User: A glutamate stands out among the nonpolar residues of one helix in this site, on an Actinomycetes fluoroacetyl-CoA-specific thioesterase-like domain-containing protein.

The target is: MQHEVTDADTAVTVGSGDVPVLATPRLIAWLEAATVRAAASFTGSGQTTVGTAVRVRHLRATPVGGRVEVSAEASASVAGGRLTFAVQAVDGSGRLVATGEIDRAVVDRQQFLARTADPAAGR

The starting 90-residue minibinder is: DDDRLEEDASYDEEEGILEMVLRQGGRFLRARMSFDEDTLYARMVDQDGNEGEYRISGVPDDPAVKQEFYAYIISRFYNYFQYYVWEYSQ

The two are predicted to dock like this:
């Protein structure tokens, strides 16, 4: 999935007047979005996934206007609905921007929503 | 409406450890976050014992960047517990 880095992606904290580059938290969010899409083939009706861990290295800064392609591929499938995705980001020149792993858990959507709400209001 | 988000935070400047507890109603998220060199570590646990882990390296040594990381991690776990906000809007 391709992204173009905008001023909004630099967040005020990184671009506080010096060099406007992609903020690491925004890059992590893009990688997580890729894992949501990649996890779709592991879910059935009424299921979804939730992120449970992130182990990523941000190796290279990308300036505003730069392009970043993110990808996620299942690297391990563990019994009990636990999934690990190998994730990667490359820039428009094909250089590695980030690499690592993201874990997701497969959950029943309604059951998960009930746990995060008042138990009496569940279902 | 009546349940405001309550936040307690402490920062150990000598150890570089930020601890935060977010509470809303009968729910909580406890987070412990630290930096070692260029790596952010975060561990989070909720009232049900669900745990999250973040280990992110290559982070610039910039207080503003660190603050953005803390806010991002907390919002991720807060969204996880609230879950009325879909993890991604697609």
């Amino acid at each position: 999935m391709q992204h173009e880095v905008t001023d909004a992606d630099t967040a005020v904290t990184v671009g506080s007047g010096d060099v406007p580059v992609l903020a690491t938290p925004r890059l992590i969010a893009w990688l997580e979005a890729a894992t949501v899409r990649a996890a779709a083939s592991f879910t059935g009706s009424g299921q979804t996934t939730v992120g449970t861990a992130v182990r990523v290295r941000h190796l290279r800064a990308t300036p505003v206007g730069g392009r970043v392609e993110v990808s996620a591929e299942a690297s391990a499938s563990v019994a009990g609905g636990r999934l690990t995705f190998a994730v990667q980001a490359v820039d428009g020149s094909g250089r590695l921007v980030a690499t690592g792993e993201i874990d997701r858990a497969v959950v029943d959507r309604q059951q998960f929503l009930a746990r995060t709400a008042d138990p009496a209001a569940g279902r | 409406d009546d349940d405001r988000l309550e936040e307690d935070a402490s920062y150990d400047e000598e150890e570089g450890i930020l601890e935060m507890v977010l509470r809303q109603g009968g729910r909580f998220l406890r987070a412990r976050m630290s930096f070692d060199e260029d790596t952010l570590y975060a561990r989070m646990v909720d009232q049900d014992g669900n745990e999250g882990e973040y280990r992110i390296s290559g982070v610039p040594d910039d207080p503003a960047v660190k603050q953005e990381f803390y806010a991002y991690i907390i919002s991720r776990f807060y969204n996880y517990f609230q879950y009325y906000v879909w993890e991604y809007s697609q």

How are its mutants judged?

Model: Each is compared with the reference, the best design so far. All structures and binding outcomes are computed, not measured.

User: What does R55M+A64L+Y83F+Y88I do, in the binder's fifth strand and its helix?

Model: The start has no reliable docking position, and this mutant is expected to hurt. It fails to settle too, so contacts offer no explanation.

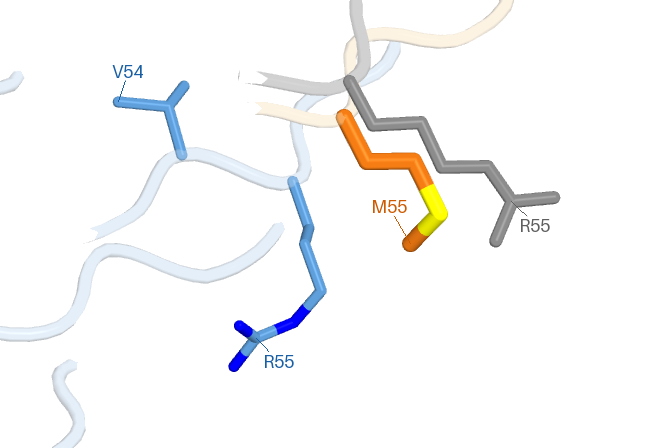
R55M near target V54 and R55, with the old side chain gray, the new one orange and target residues blue. Dashes in these pictures mark polar contacts in a single prediction; the text goes by what most predictions agree on, which may be fewer bonds.

User: And S57E+V65E+W86Y, in the same strand and helix?

Model: This is expected to help greatly and becomes the reference. Binder E57 pairs backbones with target V56 and H58 and lies against target R57. Binder E65 hydrogen-bonds to target T24, while Y86 meets target F112. Anchoring the strand and both helix ends probably fixes the orientation, though no edit earns the credit alone.

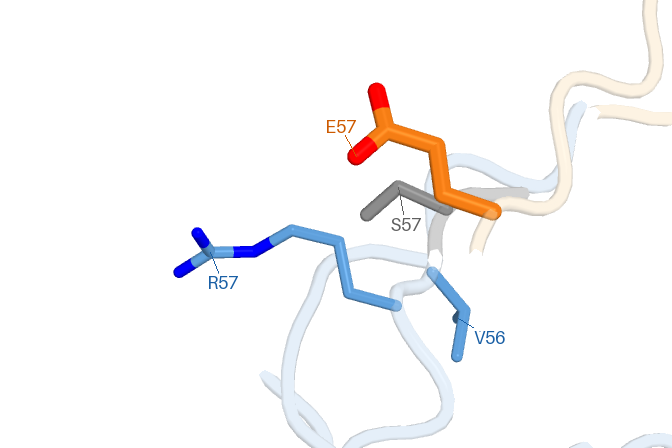
S57E beside target V56 and R57.

User: What about R76S+N79I+E87F+Q90D? In the helix, R76 forms a salt bridge with target E32, while N79 and E87 graze target V50 and V107.

Model: It is expected to hurt. Binder F87 rests on target V107, but that apparently cannot repay the lost salt bridge.

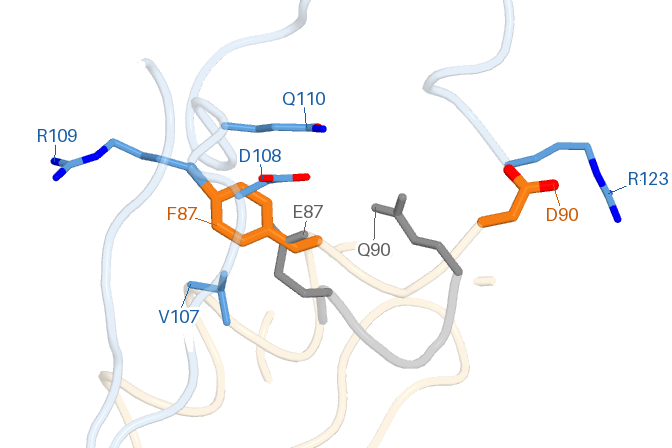
E87F+Q90D with target V107, D108, R109 and Q110.

User: And E51F+Y72G? Strand residue E51 brushes target T52 and R82; helix residue Y72 covers target I28 and A29 and hydrogen-bonds to target E32.

Model: The pair is expected to hurt badly. Neither new residue holds a contact, and the binder shifts. Glycine removes the ring and tends to weaken helices, both plausible causes.

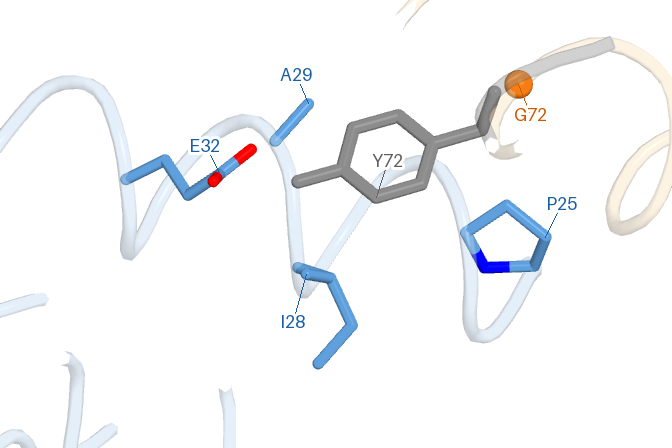
Y72G facing target P25, I28, A29 and E32.

User: How does N79L+Q82Y fare, at helix positions that skim target V50 and F112?

Model: It is expected to hurt. Both light contacts vanish, suggesting that more hydrophobic side chains gain nothing here unless they reach the target.

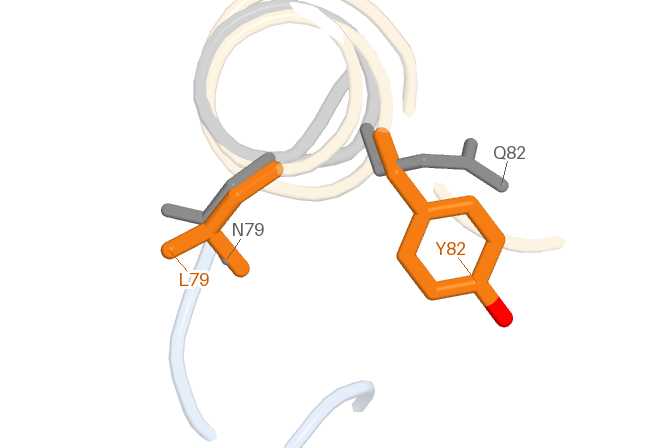
N79L+Q82Y, with the old binder overlaid on the new pose.

User: And F69L+Y72W+Q82M+E87L? Helix residue F69 lies on target T24 and P25; the others touch the target as before.

Model: These are expected to hurt considerably. The binder moves: L69 keeps only target P25, W72 lacks the bond to target E32, M82 touches nothing steadily, and L87 finds target L113. The blame cannot be divided among four edits.

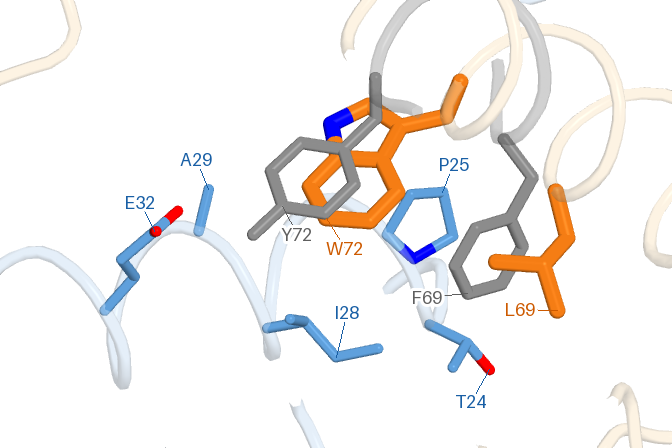
F69L+Y72W near target T24, P25, I28 and E32.

User: What of E57A+E65K+F69Y, changing the residues against target R57, T24 and P25?

Model: It is expected to hurt severely. No dependable docking remains. Lysine cannot accept hydrogen bonds from target T24 as glutamate can, which may contribute.

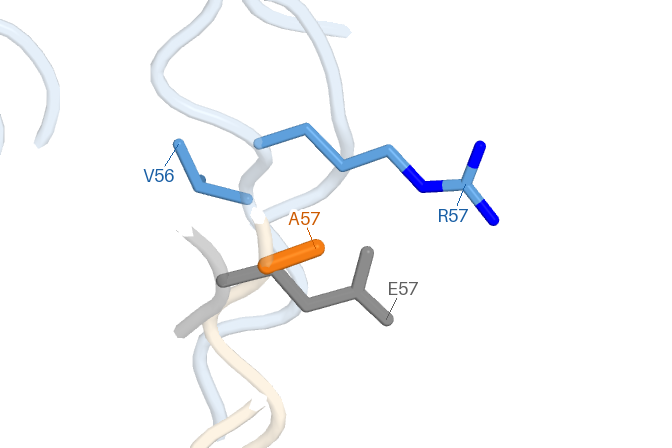
E57A beside target V56 and R57.

User: And P60E+Q82H? Loop residue P60 just reaches target T24, as Q82 does target F112.

Model: This is expected to hurt. Binder H82 packs against target F112 and E68 gains target P25, but A64 leaves target A11. Losing proline's rigidity might loosen the loop before the helix.

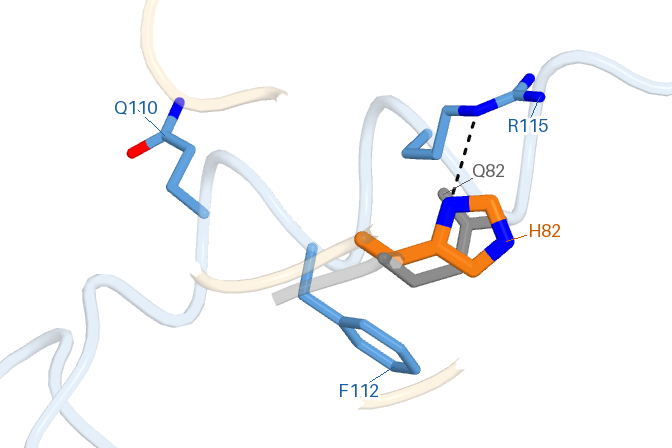
Q82H among target Q110, F112 and R115.

User: What about F69L+Y84A? These helix aromatics contact target T24 and P25, and target A105, respectively.

Model: Together they are expected to help, giving a new reference. Binder L69 keeps target P25 and A84 loses contact, but the binder resettles, bringing E53, Q82 and Y83 onto target R55, T116 and T52. Trimming bulk may permit a better fit elsewhere.

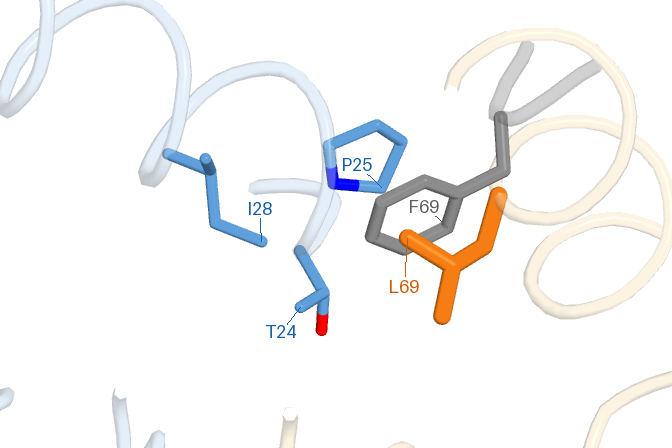
F69L with target T24, P25 and I28.

User: And D1S+G52A? Terminal D1 has no lasting contact, and strand residue G52 grazes target T52.

Model: The mutant is expected to hurt. Binder A52 presses on target T52, while Y83 and Y86 lose hydrogen bonds to target R82 and D108. Perhaps even a methyl group crowds this spot.

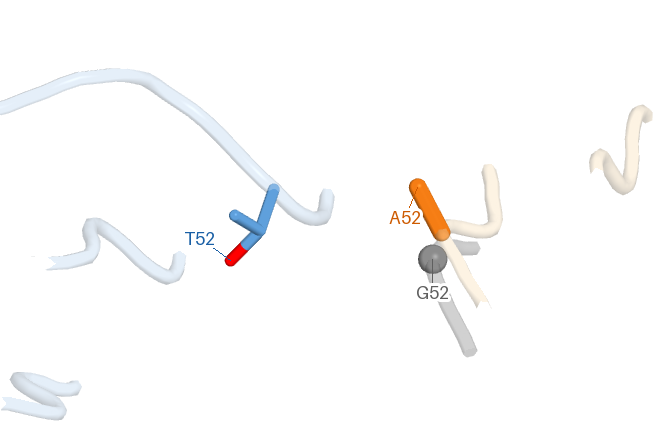
G52A beside target T52.

User: How about Q24M+E65H+E68D+Y86F? Strand residue Q24 is free, E65 bonds to target T24, E68 touches target A11, and Y86 lies on target V107, Q111 and F112, bonding to target D108's backbone.

Model: That is expected to hurt heavily. Although D68 gains target V12 and P25, H65 loses its predecessor's hydrogen bond and F86 disengages. Both helix ends probably depend on polar anchors.

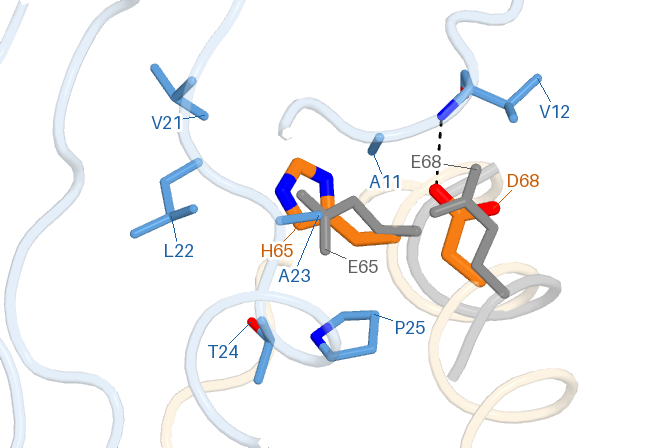
E65H+E68D near target A11, V12, T24 and P25.

User: And L5Q+E57D? Loop residue L5 brushes target A120, and E57 now forms a salt bridge with target R57.

Model: They are expected to hurt. Binder D57 preserves the bridge and backbone pairing, Q5 loses contact, and Q82 leaves target T116. These small changes leave the cause unclear.

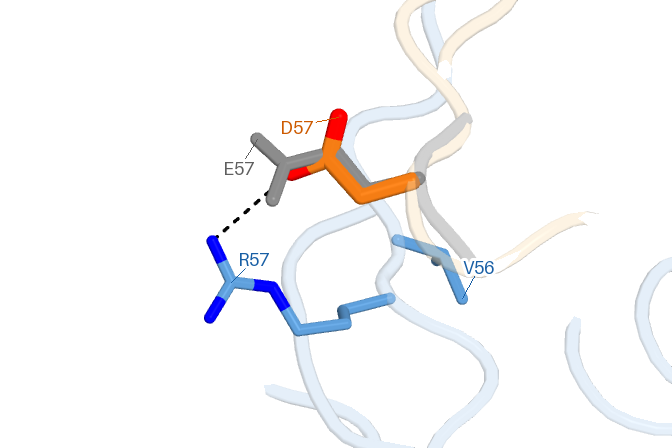
E57D next to target V56 and R57.

User: What does R4V+L5W+V59A+Y83Q do? The three loop residues touch little, while Y83 spans target T52, R82, A105 and V107.

Model: It is expected to hurt greatly. Binder Q83 reaches only target V50, and the binder shifts. Glutamine likely cannot cover this largely nonpolar patch as a ring does.

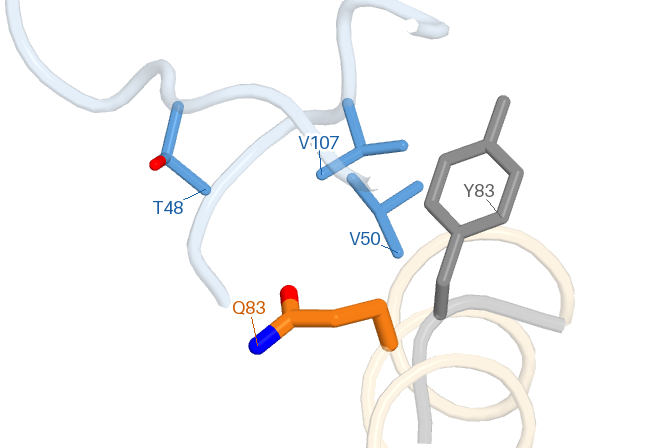
Y83Q near target T48, V50 and V107, with the old binder overlaid on the new pose.

User: And D3P+Q24A+R55L+A84V? Of these, only binder R55 has steady contacts, pairing backbones with target V54 and V56.

Model: This set is expected to help and is carried forward as the reference. Binder L55 keeps the pairing and leans on target R55, plausibly replacing charge repulsion with packing. Binder P3 meets target P119, A24 grazes it, and V84 stays free. No edit's share is isolated.

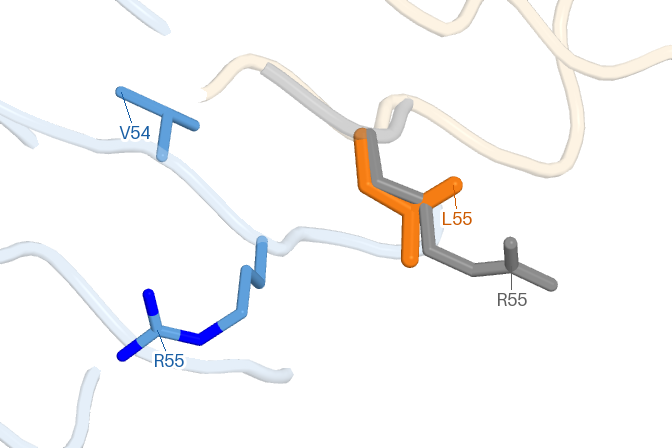
Binder R55L alongside target V54 and R55.

User: What about G52A+Y72W+Y78R? G52 skims target T52, Y72 contacts target P25, I28 and E32, and helix residue Y78 has no steady partner.

Model: It is expected to hurt sharply. Binder A52 presses on target T52, W72 loses the hydrogen bond, and the binder moves, breaking E53's salt bridge with target R55. Crowding at position 52 again seems possible.

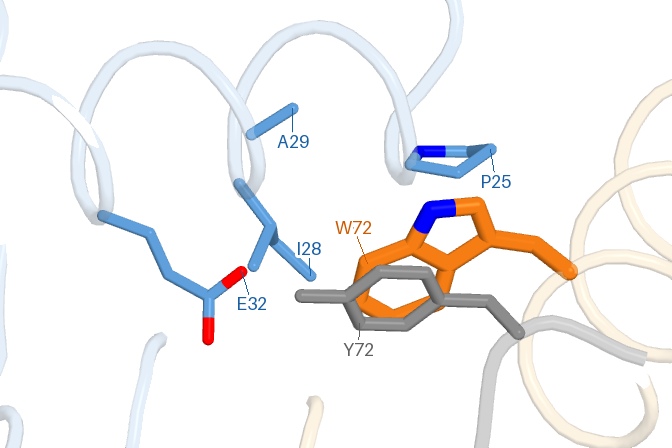
Y72W facing target P25, I28, A29 and E32.

User: And E68A+Y72W+S75D? Along the helix, E68 touches target A11, Y72 bonds to target E32, and S75 is free.

Model: Little change is expected, so the reference stays. Binder A68 makes only glancing contacts, while W72 keeps target P25 and I28 without the bond. Tryptophan thus seems tolerable, pointing to its companion edits in the earlier losses.

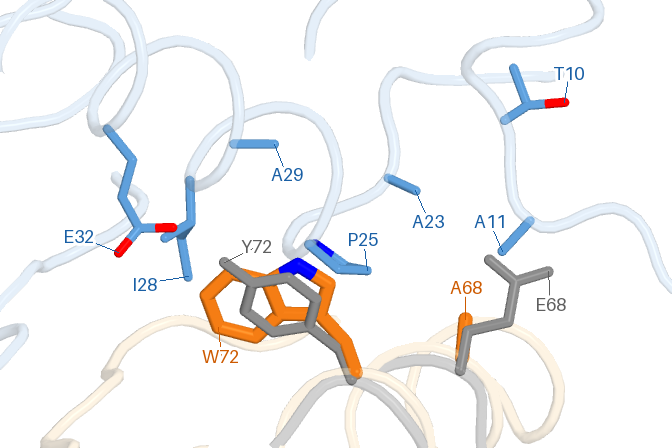
E68A+Y72W near target A11, P25, I28 and E32.

User: How does R27H+E53K+E57D+Y86H fare? Strand residue R27 bonds to target P119's backbone, the glutamates bridge to target R55 and R57, and Y86 contacts target V107, D108, Q111 and F112.

Model: It is expected to hurt badly. Binder D57 keeps its contacts, but H27 disengages, K53 loses the bridge, and H86 retains only target F112. Like charges meeting and a smaller ring probably both cost something.

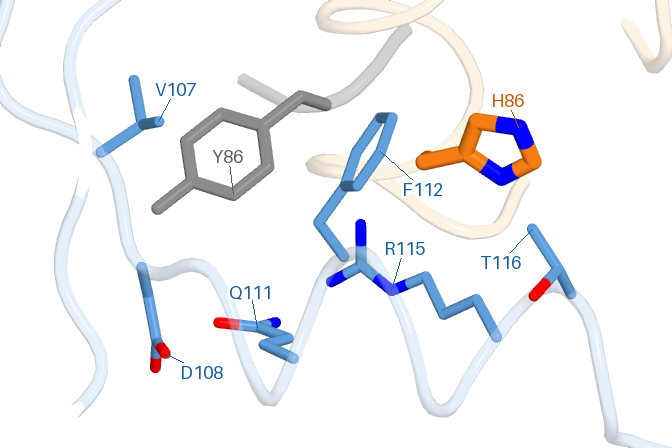
Y86H among target V107, D108, Q111 and F112.

User: Which design is best overall?

Model: The one carrying D3P+Q24A+R55L+S57E+V65E+F69L+Y84V+W86Y, predicted to bind far better than the start, with a confidently modelled interface: DDPRLEEDASYDEEEGILEMVLRAGGRFLRARMSFDEDTLYARMVDQDGNEGEYLIEGVPDDPAEKQELYAYIISRFYNYFQYVVYEYSQ

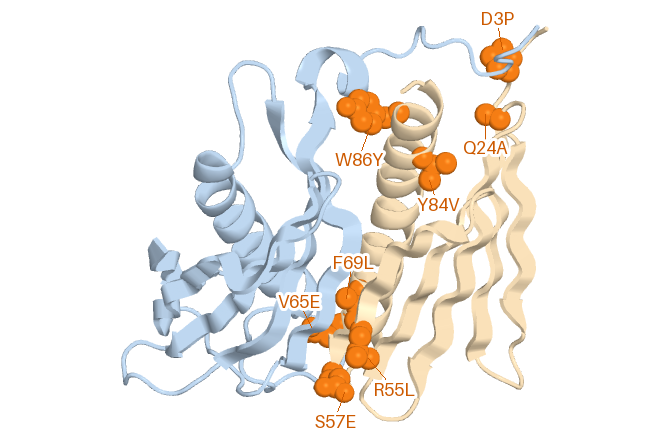
The final complex, with the target pale blue, the binder pale orange and side chains that differ from the start as orange spheres.

User: What does this target want from a binder?

Model: The predictions favor a strand paired with the backbone of target residues 52 to 58. Glutamates at binder 53 and 57 meet target R55 and R57, with leucine between them at 55 and glycine at 52.

Along the binder helix, they favor glutamate at 65 for target T24, leucine at 69 for target P25, and an aromatic at 72 over target I28. Tyrosine at 83 covers target A105 and V107, and another at 86 joins target F112 to a backbone bond with target D108.

They disfavor lysine at binder 53 or 65, added bulk at 52, removing the rings at 72 or 83, and replacing Y86. Since every mutant combines edits, these preferences remain inferences.